Engineer: The target is a DUF6884 domain-containing protein from Actinomycetota, possibly just one domain of it: MRIGFVGCVKGKADRPMPAQELYTSSLFIKRRKFVEESCDSWWILSAEHGLVSPHELLAPYDRALKDATRLEKRRWSAQVLEAVALRISPEDGDIAEFHAGKEYRDFGLCSGLLEANWRIENPTEGMRIGGQLQFYARALNHE

The starting design is a 65-residue minibinder: QELELLTFRKQFKSFLKYLKAAMKEVTEEFKENGDEEDYKEFKKFIKKIFKKREEKFEEELQKLQ

Where does it sit?

Analyst: Its two helices lie against a mostly helical site of mixed charged and nonpolar residues. Every structure and outcome here is predicted, and none is measured. The target residues we discuss are numbered 70 and above; lower numbers belong to the binder.

Engineer: The first trial is S14->A/E41->K/I49->Y. S14 grazes target P90, E41 forms a salt bridge with R75, and I49 rests on E82. Is this a better binder?

Analyst: No, it is predicted to be far poorer, with no reliable pose. Lysine may repel R75 and tyrosine may crowd E82, though their effects cannot be separated.

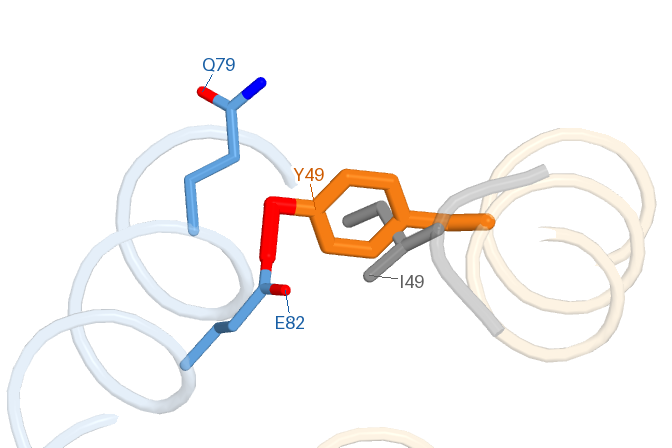
I49->Y near target Q79 and E82, with the old side chain gray, the new one orange and target residues blue. Each close-up shows one of several predicted models, with close polar atoms joined by dashes; the description keeps to bonds found in a majority of the models.

Engineer: Back on the starting design, take Y18->L/D38->I/F45->T. Y18 contacts target L81, V84, A85 and A116 and hydrogen-bonds to W118; D38 touches L71; F45 lies against R75 and Q79. Is binding up, down or flat?

Analyst: Sharply down in the prediction, with no dependable placement. Shrinking two aromatic side chains probably leaves too much surface uncovered.

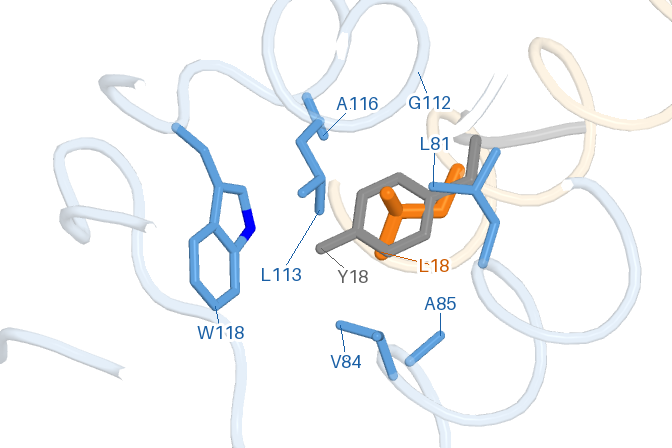
Y18->L among target L81, V84, A85, A116 and W118.

Engineer: In L3->E/F42->L/I46->L, F42 starts against target L71, R74, R75 and A78, I46 brushes A78, and L3 has no lasting contact. Is the hold reduced?

Analyst: Yes, the predicted hold is greatly reduced, and the pose is uncertain. Leucine may be too small to replace the ring at 42.

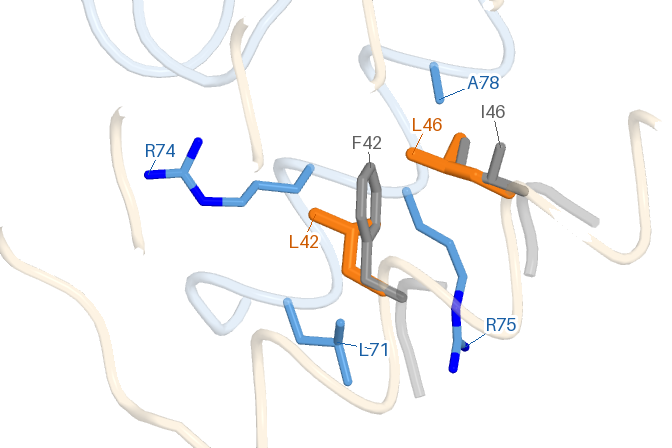
F42->L/I46->L beside target L71, R74, R75 and A78.

Engineer: Can I order F15->M/A21->V/F45->L without losing binding? F15 meets target E82 and A85, A21 meets E115, and F45 covers R75 and Q79.

Analyst: No, binding is expected to drop steeply. No clear pose emerges, perhaps because two rings are lost or valine crowds position 21.

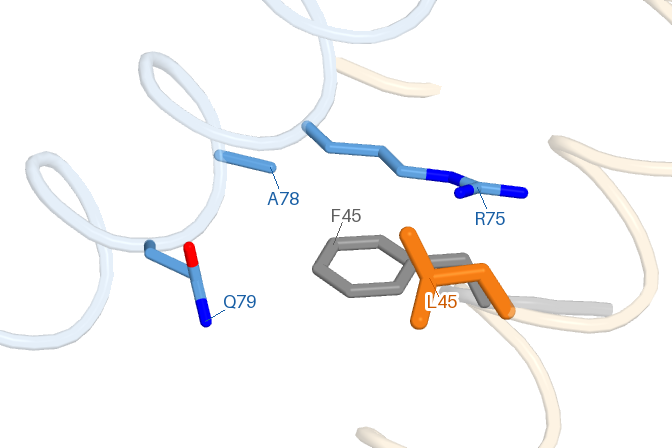
F45->L laid onto the earlier pose, near target R75, A78 and Q79.

Engineer: Does Y18->F/A22->L/K56->L weaken the interaction? Y18 occupies the patch around target V84, A22 grazes L81, and K56 has no steady partner.

Analyst: No, the modelled interaction tightens greatly, making this the best design so far. F18 loses the W118 hydrogen bond but keeps the other contacts and adds G112 and L113. L22 reaches S77, A78 and G108, while L56 finds no partner. Fuller nonpolar packing probably helps, though no edit is isolated. All three carry forward.

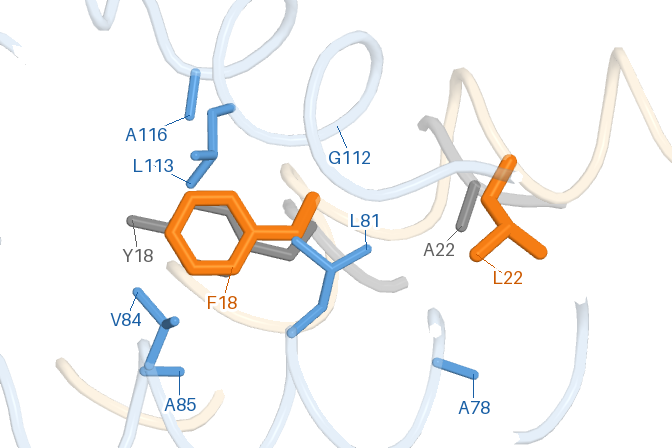
Y18->F/A22->L with target A78, L81, V84, A85 and L113.

Engineer: I need something at least as good as that. Does K10->A/D38->F/R53->T clear the bar? K10 now pairs with target E91, D38 touches L71, and R53 touches L86.

Analyst: No, it is predicted to fall far short, without a trustworthy pose. Losing the E91 salt bridge is one possible cause.

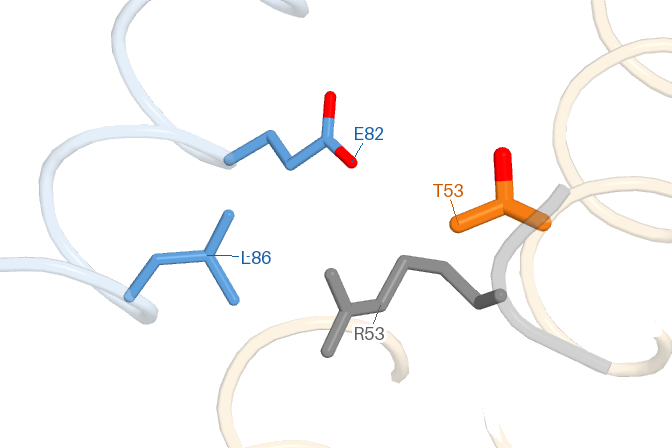
R53->T laid onto the earlier pose, near target E82 and L86.

Engineer: Is K17->L/E41->A/F45->M a better binder? K17 contacts target A116, E41 contacts L71, and F45 contacts R75 and Q79.

Analyst: No, it is computed to be much poorer, and its placement is unresolved. Flexible methionine may substitute badly for a flat ring, and alanine shortens the reach of position 41.

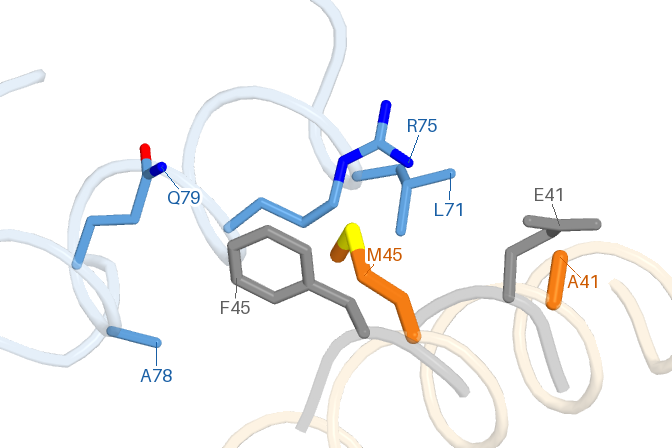
F45->M/E41->A laid onto the earlier pose, by target L71, R75 and Q79.

Engineer: Consider F15->K/F18->K/E29->D. F15 touches target L81 and E82, F18 fills the nonpolar patch, and E29 bridges R70 and R74. Up, down or flat?

Analyst: Far down, by prediction. The binder shifts, K15 only skims L86, and K18 and D29 have no steady contacts. Burying charge in that patch is probably costly, and aspartate may be too short for the arginines.

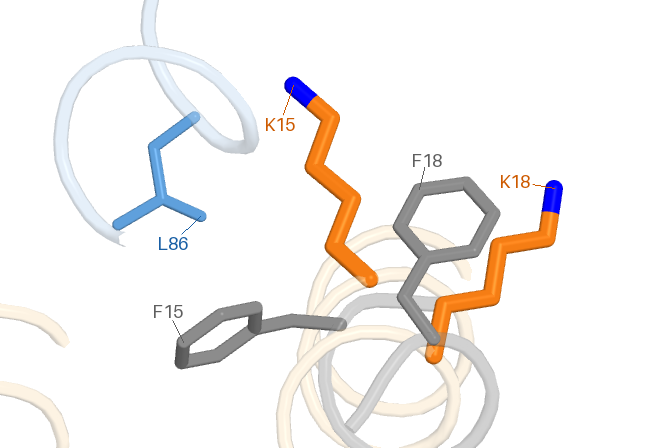
F18->K/F15->K with target L86, the old binder laid onto the new pose.

Engineer: Does F18->K/A21->Q/E41->N loosen the hold? F18 sits in that same patch, A21 against target S111 and E115, and E41 against L71.

Analyst: Yes, the expected hold is much looser, with no reliable pose. Lysine again seems ill suited to a nonpolar patch, although the other edits may contribute.

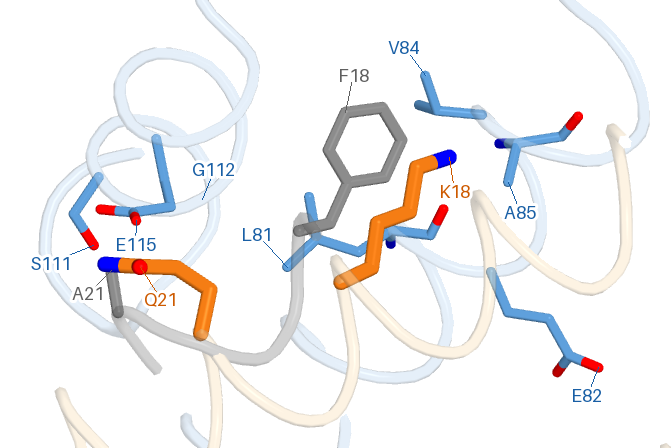
F18->K/A21->Q laid onto the earlier pose, near target L81, V84, S111 and E115.

Engineer: Could I safely order K10->I/L22->I/E25->D? K10 pairs with target E91; L22 contacts S77, A78 and G108; E25 pairs with R74 and hydrogen-bonds to S111.

Analyst: No, predicted binding drops heavily and the placement is uncertain. Both salt bridges may be lost, and isoleucine, which branches nearer the backbone, may fit poorly at 22.

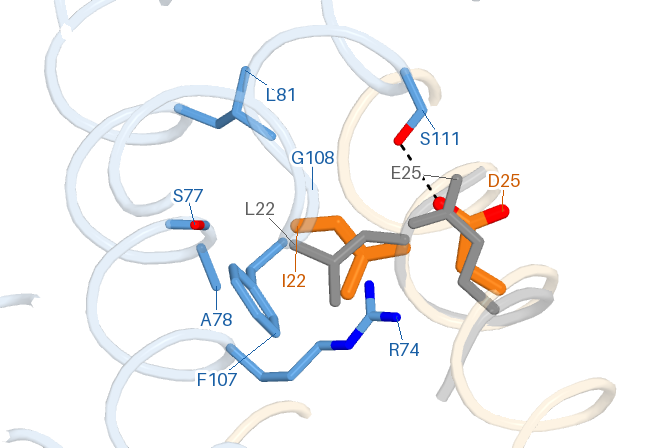
L22->I/E25->D beside target R74, S77, A78, G108 and S111.

Engineer: Does K10->L/I46->L/I49->M weaken the interaction? K10 bridges to target E91, I46 grazes A78, and I49 rests on E82.

Analyst: Yes, the modelled interaction weakens. M49 spreads over A78, Q79 and E82, and L46 still grazes A78, but L10 only brushes P90. The missing salt bridge may outweigh the added packing.

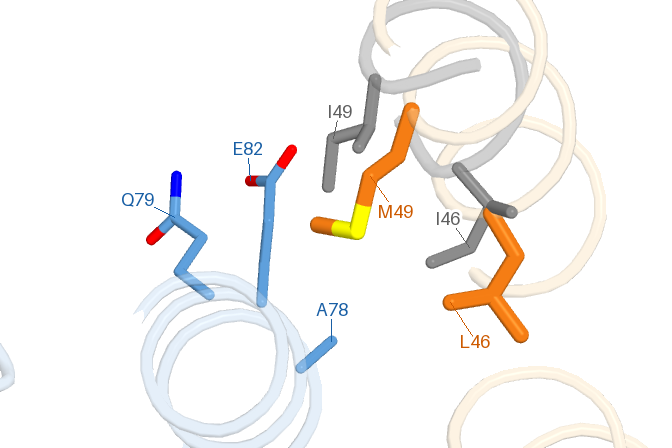
I49->M/I46->L with target A78, Q79 and E82.

Engineer: Does K17->V/L22->R/F42->M at least match the best design so far? K17 touches target A116, L22 lies by S77, A78 and G108, and F42 spans L71, R74, R75 and A78.

Analyst: No, it falls far short in the prediction, with no settled pose. Arginine may be too long and charged for position 22, and losing the ring at 42 could compound that.

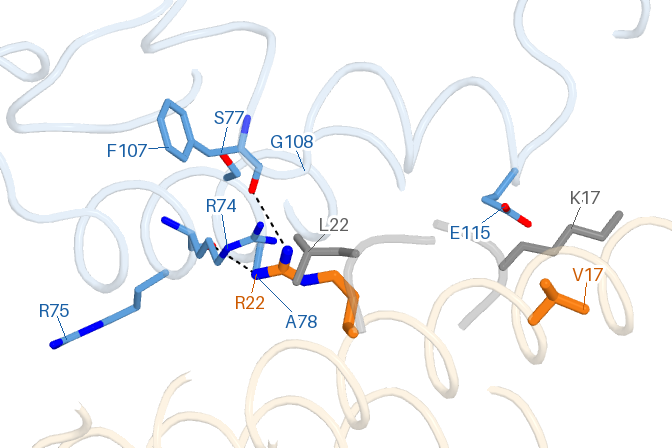
L22->R/K17->V near target R74, S77, A78, G108 and E115.

Engineer: Does E25->G/D38->F/E60->K make a better binder? E25 engages target R74 and S111, D38 touches L71, and E60 has no lasting contact.

Analyst: No, it is predicted to be far poorer. F38 still touches L71, but G25 merely skims R74. Glycine removes a salt bridge and a hydrogen bond and may destabilize the helix, which could explain the loss.

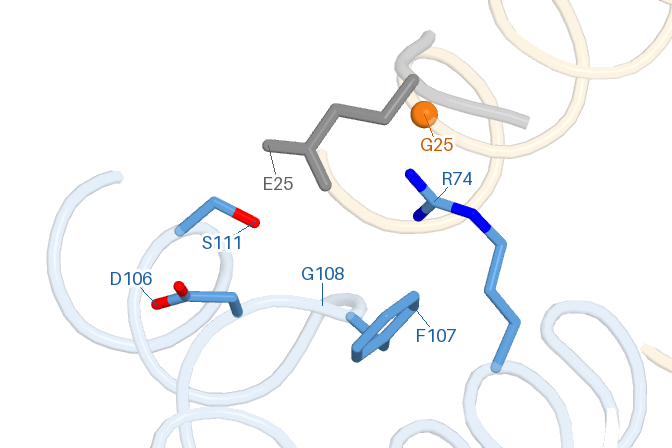
E25->G near target R74, F107, G108 and S111.

Engineer: Up, down or flat for E36->K/D38->F/I49->M? E36 has no steady partner, D38 meets target L71, and I49 meets E82.

Analyst: Up, by prediction, so these edits carry forward as the best design so far. F38 covers R70, L71 and R74, M49 reaches A78 and E82, and K36 stays free. Binder E41 also regains its salt bridge with R75. Broader packing plausibly helps, but D38->F and I49->M each appear in losing trials too, so neither guarantees a gain.

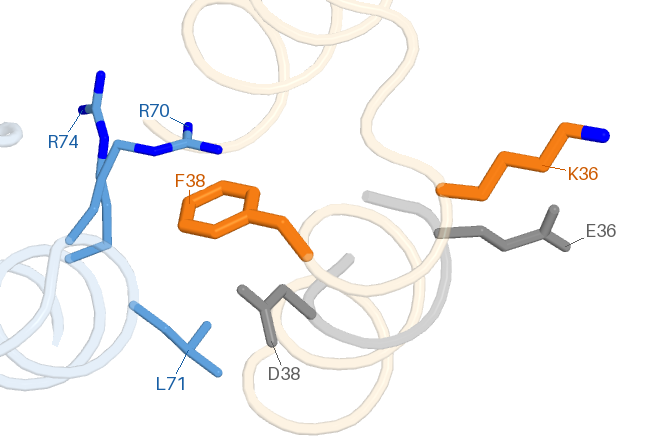
D38->F/E36->K with target R70, L71 and R74.

Engineer: Does A21->S/F42->L/K48->D reduce the hold? A21 now touches target E115, F42 lies against L71 and R74, and K48 has no regular contact.

Analyst: Yes, the computed hold is greatly reduced, with no dependable pose. Every trial replacing F42 fares badly, suggesting that its ring matters.

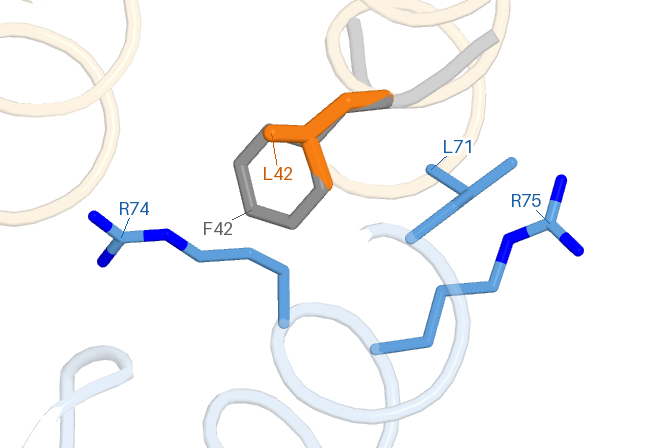
F42->L laid onto the earlier pose, by target L71, R74 and R75.

Engineer: Can I order K17->A/K48->D/R53->T without losing binding? K17 touches target A116, K48 is free, and R53 pairs with E82 and rests on L86.

Analyst: Yes, binding is expected to hold steady, though the edits are not kept. A17 contacts E115 and A116, and T53 hydrogen-bonds to E82, perhaps making up for the longer side chains.

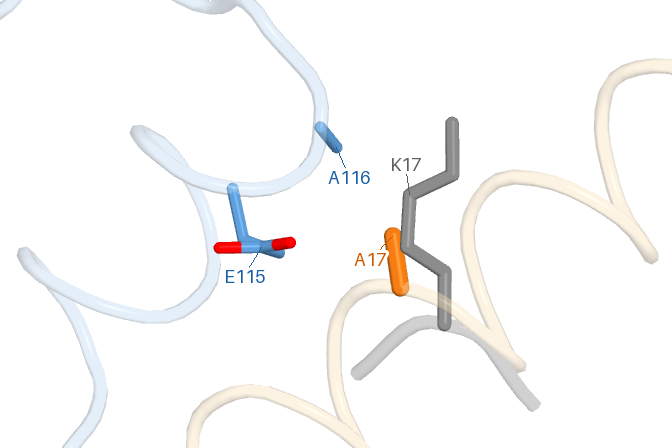
K17->A beside target E115 and A116.

Engineer: Which design is best overall?

Analyst: The one combining Y18->F/A22->L/K56->L with E36->K/D38->F/I49->M. It has a confidently modelled interface and is predicted to bind far better than the start: QELELLTFRKQFKSFLKFLKALMKEVTEEFKENGDKEFYKEFKKFIKKMFKKREELFEEELQKLQ

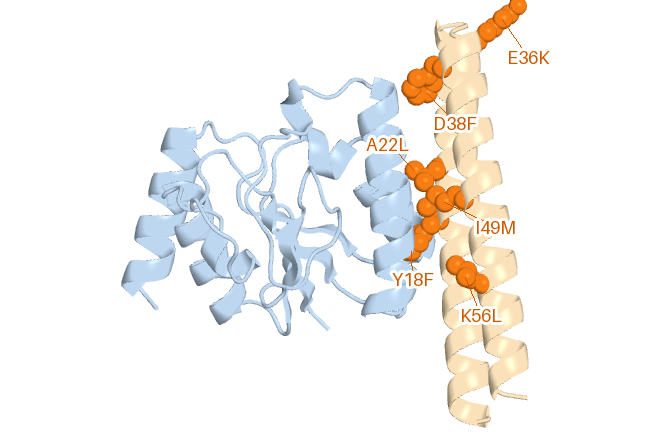
The final complex, with the target pale blue, the binder pale orange and side chains that differ from the start as orange spheres.

Engineer: What does this target want from a binder?

Analyst: Since the edits come in groups, individual roles are inferred. On the binder's first helix, the predictions favor phenylalanine at 18 for the patch around target L81, V84 and L113, leucine at 22 near A78, and a small alanine at 21. On the second, they favor rings at 38, 42 and 45, covering target L71 and the neighboring arginines, whose long stems offer nonpolar surface. Methionine at 49 can extend that packing.

Around this core, they favor complementary charges: binder E25, E29 and E41 facing target R70, R74 and R75, and lysine retained at 10. Binder positions 17, 48 and 53 appear more tolerant. The predictions argue against putting charge at 18 or 22, removing the rings at 15, 42 or 45, and shortening the glutamates that reach the target's arginines.